A minibinder against the ribonuclease VapC

The target is the bacterial ribonuclease VapC: MTLPVALDTNLLVRLLTNDDPEQARRVADLIDDSSACFVPITVVLELEWVLRGAYQLPREAIIRAFRGLNAIRQLHLEQEEQVLQALEAYAKGLDFADALHLLRSEGCAALVSFDRAFVRKAGELALTPAVQQL

The starting binder is: MSKREKLLELFSGYFDFLREEAPKMSPEEAAEVVKEYLKEAFEIVKSEKFSEFVYFQFGNLIGIGIEAARTKDLRKWLEELLKEHQEYVASQ

Modelled complex:
């Protein structure tokens, strides 16, 4: 039994898109041969950005992909409860990075932002900590 | 080539089709090509036991198709396919 392996963003992209079937096969083999795989929260953040920006996937497809990844027993997302909460806010229209920043600010009095839309949306969703306009 | 390799090539071709070719054709023409890809893929998915990740990959690609569908008929067909795939996987 070995320590878990951490997966880089591009490995997850191969699995989700299959745009390089040989690399996708190699990643699938790695996961099947590993007792546990770990996805750092920074990779979670980058993955959404890549799927949306480089692959033009709509929000709903990205949400389906993340929920599917989270259901795989060998695959462990860092802070999965916060990631799932961020996905719920994302589903309601908040930018994923904003949602994740906010959820990672648990225990703080507020997240302070210049972004008026972020402040308004977070307030509408009653998210905590409060997002406050600077 | 193994059934796994064939399946992964179908997955790649399907994703490329959705991104590069489907927007250049009518929604109805694109729907027929989507159905051809996914019918062939599902036949292979059902032909032997695959890993949990292969089943996830197919389900994820159906989901991408659902969100890209430009007709209600194609979207409904894809939703039914996804349900059938999920039931198949649960029975394994």
């Amino acid at each position: 039994m070995t320590l878990p392996v951490a997966l880089d963003t591009n490995l997850l992209v191969r699995l989700l898109t299959n745009d390089d079937p040989e690399q996708a096969r190699r990643v699938a083999d790695l996961i099947d041969d590993s007792s546990a795989c770990f996805v750092p929260i920074t990779v979670v953040l980058e993955l959404e950005w890549v799927l949306r920006g480089a692959y033009q996937l709509p929000r709903e497809a990205i949400i389906r992909a993340f929920r599917g990844l989270n259901a795989i027993r060998q695959l462990h997302l860092e802070q999965e409860e916060q990631v799932l909460q961020a996905l719920e806010a994302y589903a309601k229209g908040l930018d994923f990075a904003d949602a994740l920043h906010l959820l990672r600010s648990e225990g703080c009095a507020a997240l302070v932002s210049f972004d008026r839309a972020f402040v308004r949306k977070a307030g509408e969703l009653a998210l905590t900590p409060a997002v406050q306009q600077l | 080539m193994s059934k796994r390799e064939k399946l992964l090539e179908l997955f790649s071709g399907y994703f490329d089709f959705l991104r590069e070719e489907a927007p250049k054709m009518s929604p109805e023409e694109a729907a027929e090509v989507v159905k051809e890809y996914l019918k062939e893929a599902f036949e292979i998915v059902k032909s032997e036991k695959f890993s949990e990740f292969v089943y996830f990959q197919f389900g994820n690609l159906i989901g991408i198709g659902i969100e890209a569908a430009r007709t209600k008929d194609l979207r409904k067909w894809l939703e039914e396919l996804l349900k059938e795939h999920q039931e198949y996987v649960a029975s394994q």

All structures and shifts in binding described here are computed predictions, not measurements.

The first step makes the change Q57W in helix 3 of the binder, where the glutamine rests on target L15 and hydrogen-bonds to target N18. Q57W may render the binder less potent at binding the target than the starting design, which remains the running best. The tryptophan variant cannot be placed reliably, but a bulky ring is plausibly a poor substitute for a slim amide.

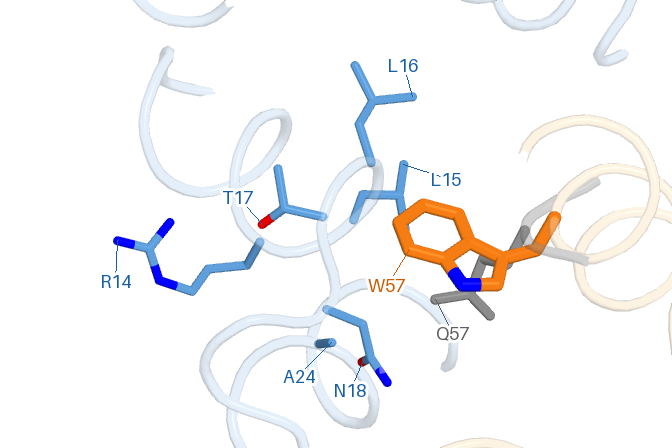
Q57W near target L15, N18 and A24, with the old side chain in gray, the new one in orange and target residues in blue. Dashes in these pictures mark polar contacts in a single prediction; the description keeps to bonds found in a majority of the models.

F56L alters the neighbouring binder residue, whose ring lies against target L16, G68, L69 and I72. Due to F56L, the predicted interaction is undermined, and phenylalanine stays. No dependable structure emerges; leucine may be too small to cover this nonpolar patch.

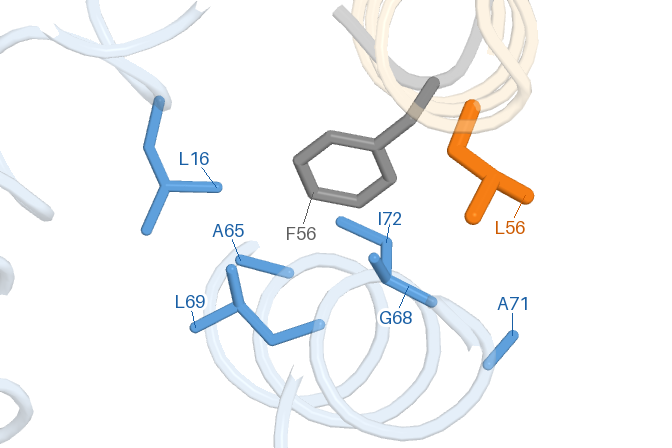
F56L beside target L16, G68, L69 and I72.

L61I replaces a helix 3 leucine that only grazes target L16, T17 and N18. Introduced into the running best, it produces a computed loss in binding and is dropped. The variant's position on the target is uncertain, and the leucine's faint contacts do not explain the loss.

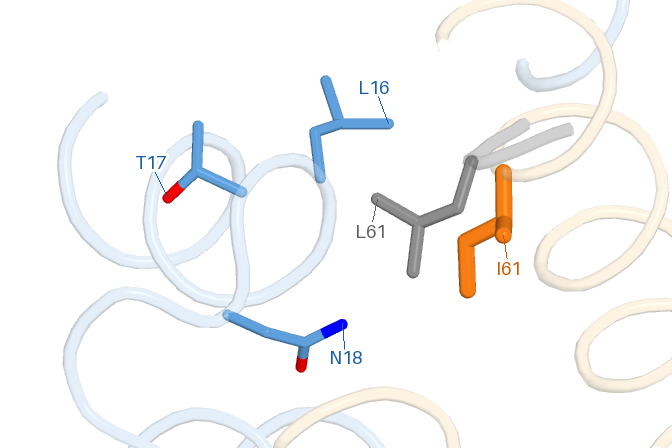
L61I beside target L16, T17 and N18.

I66Q puts a polar side chain further along helix 3, where isoleucine just reaches target R64. The change may leave the binder less potent, so the starting design still stands. The model offers no trustworthy arrangement, and so marginal a contact leaves the cause open.

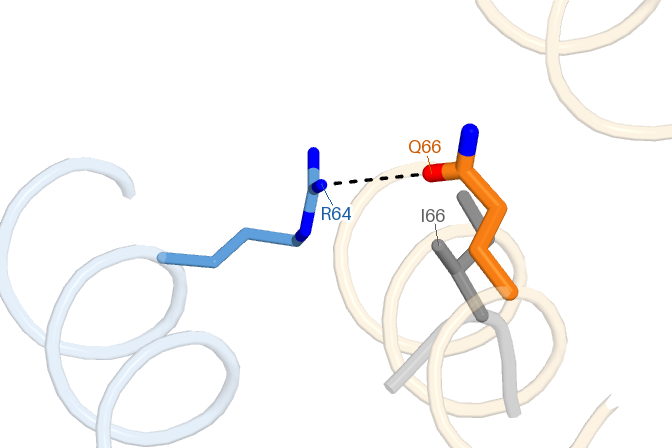
I66Q beside target R64.

In helix 1 of the binder, L8Y replaces a leucine that leans on target R25. Due to L8Y, the modelled interaction is greatly reinforced, and this variant becomes the running best. The tyrosine spans P21, A24 and R25 along a target helix, while binder E9 meets target P21 and binder N60 meets target A65. A broad, flat ring probably covers the proline, the alanine and the arginine's hydrocarbon stem better than leucine can.

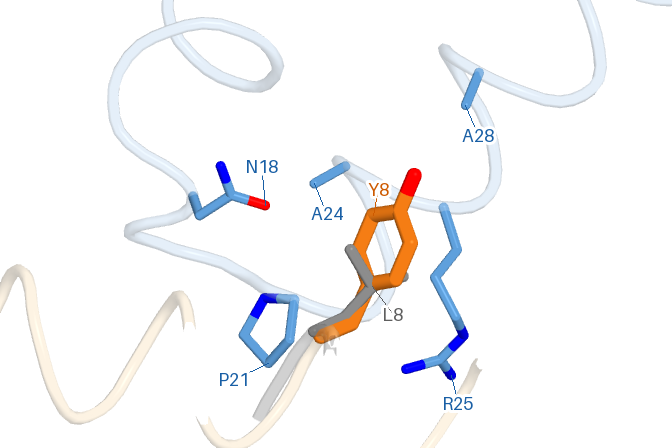
L8Y beside target P21, A24 and R25.

E67L removes a helix 3 glutamate that touches target E60, A61 and R64, forming a salt bridge with R64 while close to the like charge of E60. Introduced into the running best, it produces a large predicted loss in binding and is not kept. The new contacts cannot be assigned with confidence. Leucine cannot form the salt bridge and may offer too little surface to compensate.

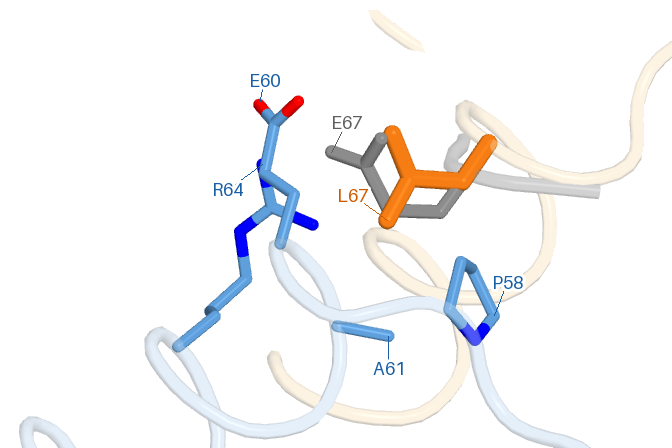
E67L beside target E60, A61 and R64.

Y8Q exchanges the binder tyrosine lying across target P21, A24 and R25 for glutamine. It may render the binder far less potent than the running best, which keeps Y8. The glutamine hydrogen-bonds to target N18 through both side chain and backbone, but the ring's packing is gone. Binder E5, E9 and N60 also lose touch with target R25, P21 and A65, respectively. The new hydrogen bonds apparently do not repay the loss of buried surface.

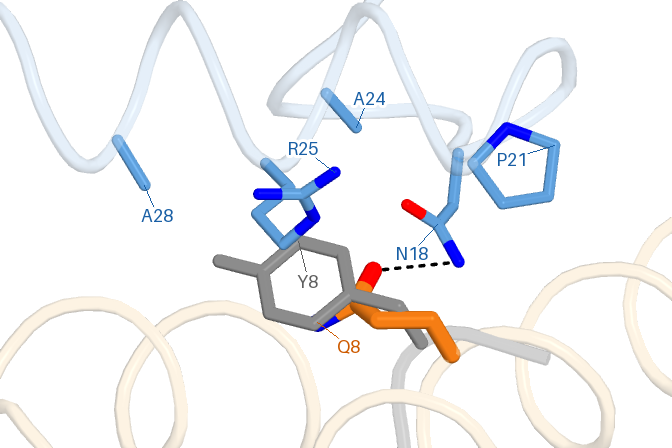
Y8Q beside target N18, P21, A24 and R25.

R19Q shortens and neutralizes a helix 1 side chain that rests against target Y55. Due to this change, the computed interaction is reinforced, and Q19 joins Y8 in the running best. The glutamine hydrogen-bonds to the backbone of target Y55. A directed bond from a shorter side chain may be worth more here than contact from a long, mobile arginine.

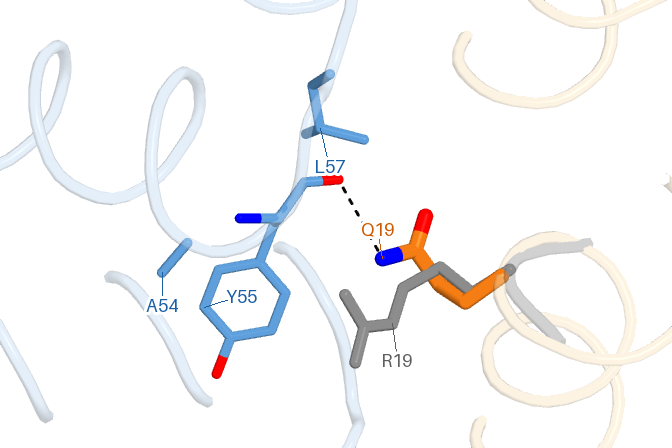
R19Q beside target A54, Y55 and L57.

F53M replaces a ring early in binder helix 3 that contacts target L15, A28, I31 and I72. Introduced into the running best, it produces a large predicted gain in binding and is carried forward. Methionine gives up target L15, keeps the other contacts and adds target D32, to which its backbone also hydrogen-bonds. Binder Q57 gains a hydrogen bond to the backbone of target A24. The narrow, flexible side chain may let the helix settle into a better position for these bonds.

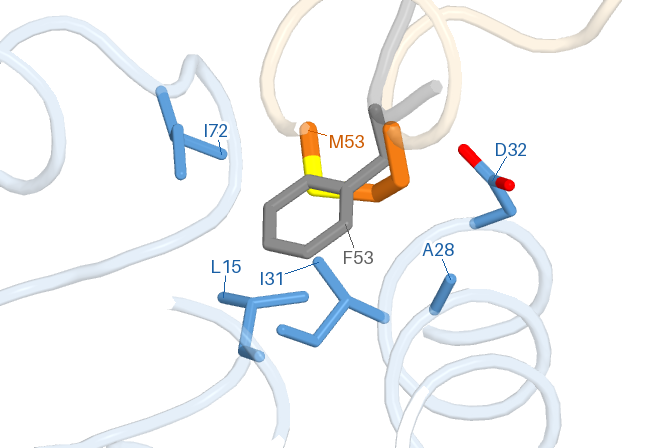
F53M beside target L15, A28, I31, D32 and I72.

E52Y changes the adjacent binder glutamate, which at this stage only brushes target D32. It may leave the binder about as potent as the running best, and is not adopted. The tyrosine reaches target I72 and binder M53 picks up target L15, but added packing at this edge seems to count for little.

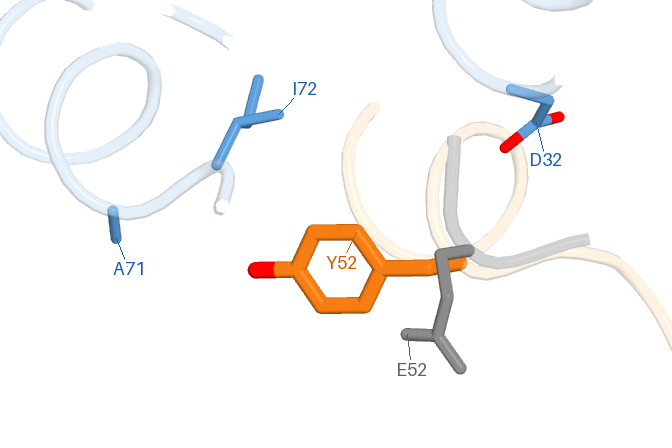
E52Y beside target D32, A71 and I72.

Y8F removes the hydroxyl from the binder ring that covers target P21, A24 and R25. The predicted interaction is essentially undisturbed, and Y8 stays. Phenylalanine retains target A24 and R25, binder E9 takes up contact with target P21, and binder Q57 loses its bond to the target A24 backbone. Taken with the leucine and glutamine variants, this suggests that the ring matters more than the hydroxyl.

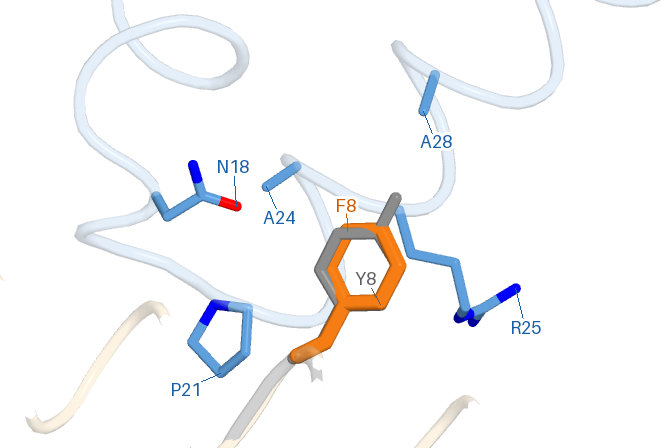
Y8F beside target P21, A24 and R25.

F15Y adds a hydroxyl to a helix 1 ring set among target T17, D19, Y55 and L57. It produces no net change in computed binding, and the running best stands. Tyrosine loses target L57 but holds the rest, so either ring appears adequate for this partly polar surface.

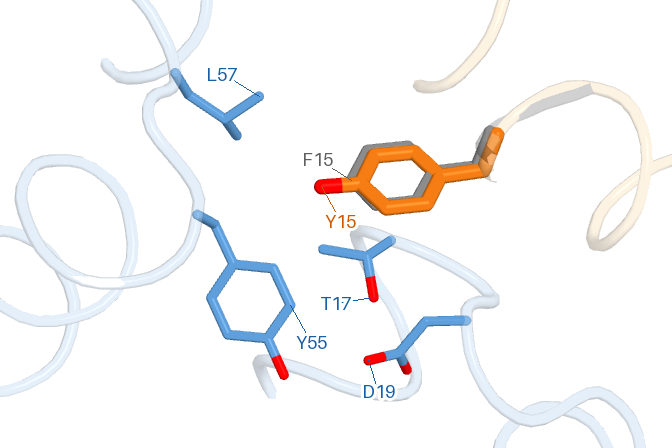
F15Y beside target T17, D19, Y55 and L57.

E9Y replaces a helix 1 glutamate that scarcely meets target P21. The resulting binder may be about equally potent, and E9 is retained. The tyrosine does lie against the proline, a common pairing, but the contact is perhaps too peripheral to matter.

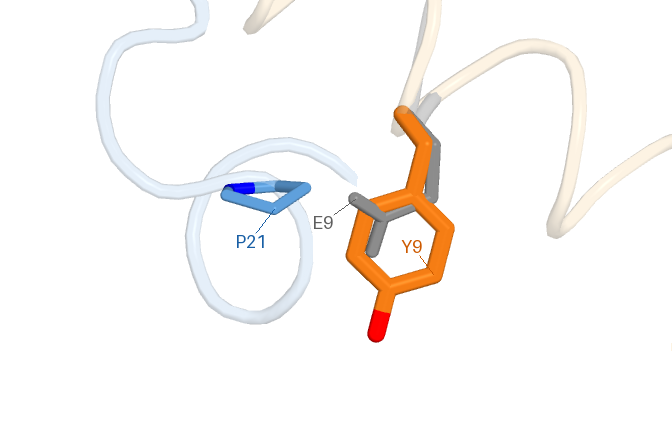
E9Y beside target P21.

I64L moves the branch point of a helix 3 side chain that sits on target L57. The modelled interaction is largely undisturbed, so I64 remains. Leucine only skims target L16, L57 and A61, while binder E52 forms a salt bridge with target R73 and binder E67 is relieved of the nearby like charge of target E60. These shifts may offset the looser packing.

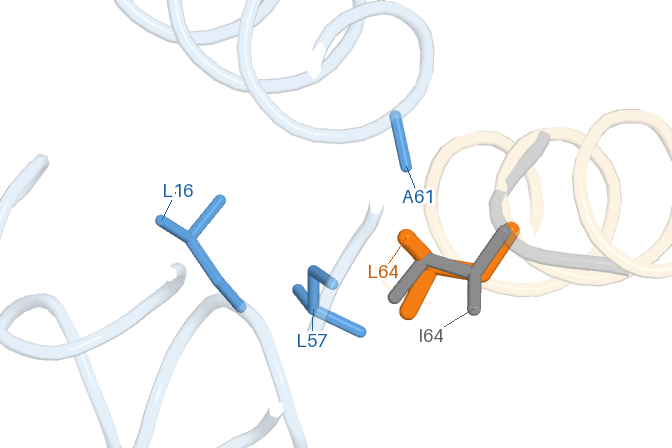
I64L beside target L16, L57 and A61.

E67F places a ring where the binder glutamate touches target E60 and A61 and pairs with target R64. Introduced into the running best, it produces no net change in predicted binding and is set aside. Phenylalanine contacts the same residues without the salt bridge or the repulsion. Target R64 gains a backbone hydrogen bond from binder G59 and contact with binder L82, and parts from binder I66 and R75. The salt bridge thus seems replaceable by a broad ring though not by leucine, which was tried in an earlier design.

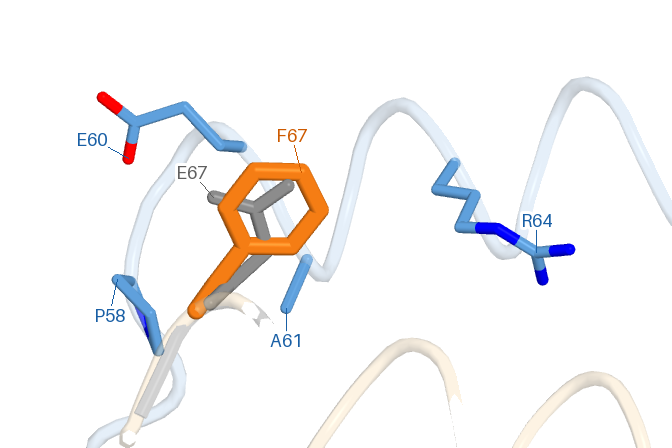
E67F beside target E60, A61 and R64.

N60V removes a helix 3 amide that hydrogen-bonds to the backbone of target L16. It may render the binder roughly as potent as the running best, which keeps N60. Valine rests against target L16 instead, and binder Q57 loses its hydrogen bond to target N18. Nonpolar contact possibly makes up for the missing bonds.

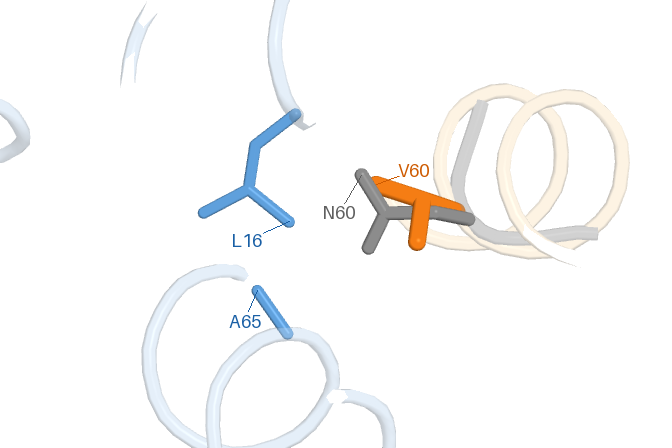
N60V beside target L16 and A65.

M53W enlarges the binder residue lodged among target A28, I31, D32 and I72. Due to M53W, the predicted interaction is severely undermined, and methionine stays. Tryptophan touches target L15, I31, L69, I72 and L75, but loses A28 and D32, including the hydrogen bond. The bond from binder Q57 to target A24 and the contact of binder I66 with target R64 also disappear. Like phenylalanine, this rigid ring may keep the helix from seating well.

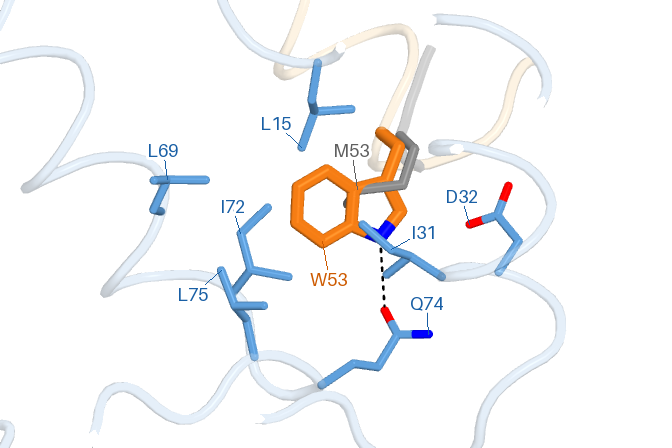
M53W beside target L15, I31, D32, L69, I72 and L75.

Q57Y replaces the binder glutamine that now lies on target L15 and hydrogen-bonds to target N18 and the A24 backbone. It produces a large computed loss in binding, and the running best is unchanged. Tyrosine still bonds to target N18 and rests on N18 and A24, but lacks the L15 contact and the backbone bond. Binder R4, Y8 and F11 lose their packing against target R25, A24 and N18, respectively, although binder F15 reaches target N18 and P21 and binder E52 bonds to the target R73 backbone. Together with Q57W, this suggests that an aromatic ring crowds the site.

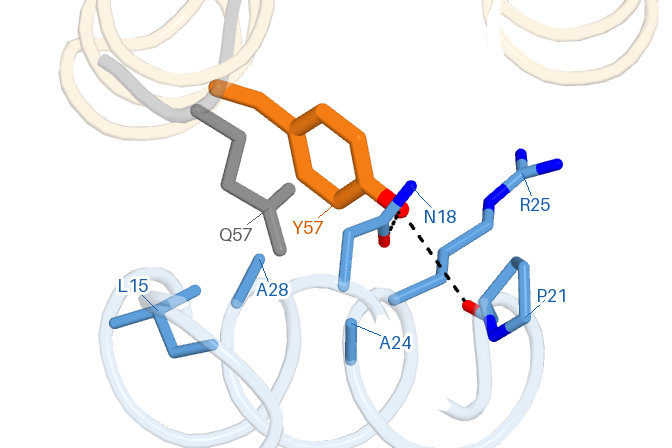
Q57Y beside target L15, N18 and A24.

E52H puts histidine in place of the binder glutamate that lightly touches target D32. It may leave the binder about equally potent, and is not taken up. Histidine makes the same faint contact, while binder M53 gains target L15. As with tyrosine, the side chain here seems to matter little.

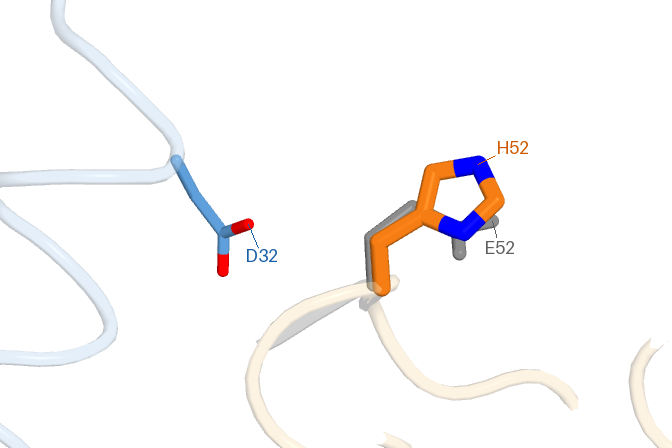
E52H beside target D32.

The best design overall carries L8Y, R19Q and F53M, and is predicted to bind far better than the start. Its sequence is: MSKREKLYELFSGYFDFLQEEAPKMSPEEAAEVVKEYLKEAFEIVKSEKFSEMVYFQFGNLIGIGIEAARTKDLRKWLEELLKEHQEYVASQ

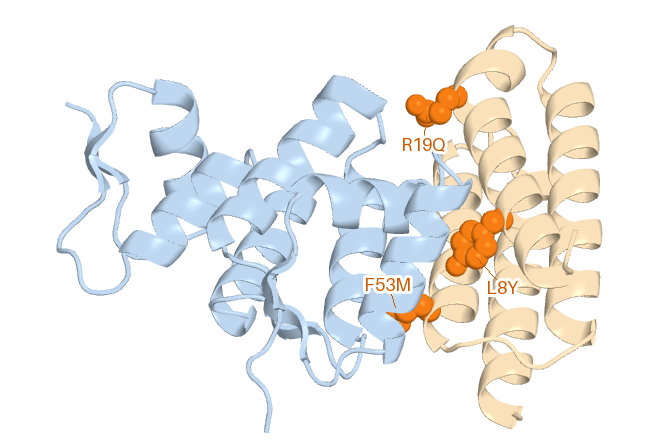
The final complex, with the target in pale blue, the binder in pale orange and the changed side chains Y8, Q19 and M53 as orange spheres.

Against VapC, the predictions favor a binder whose helix 1 offers an aromatic ring at position 8 over target P21, A24 and R25, phenylalanine or tyrosine at 15, and glutamine at 19 to bond with the target Y55 backbone. On helix 3 they favor flexible methionine at 53 beside target I31, D32 and I72, phenylalanine at 56 on the nonpolar patch around target L16 and L69, and slim, polar glutamine at 57 between target N18 and A24. Binder L61 and I66 are best kept, for reasons that remain unclear, and position 67 accepts glutamate or phenylalanine opposite target R64. Binder positions 9, 52, 60 and 64 tolerate the changes tried without predicted benefit. The predictions disfavor aromatic rings at 53 and 57, glutamine or leucine at 8, and leucine at 56 or 67.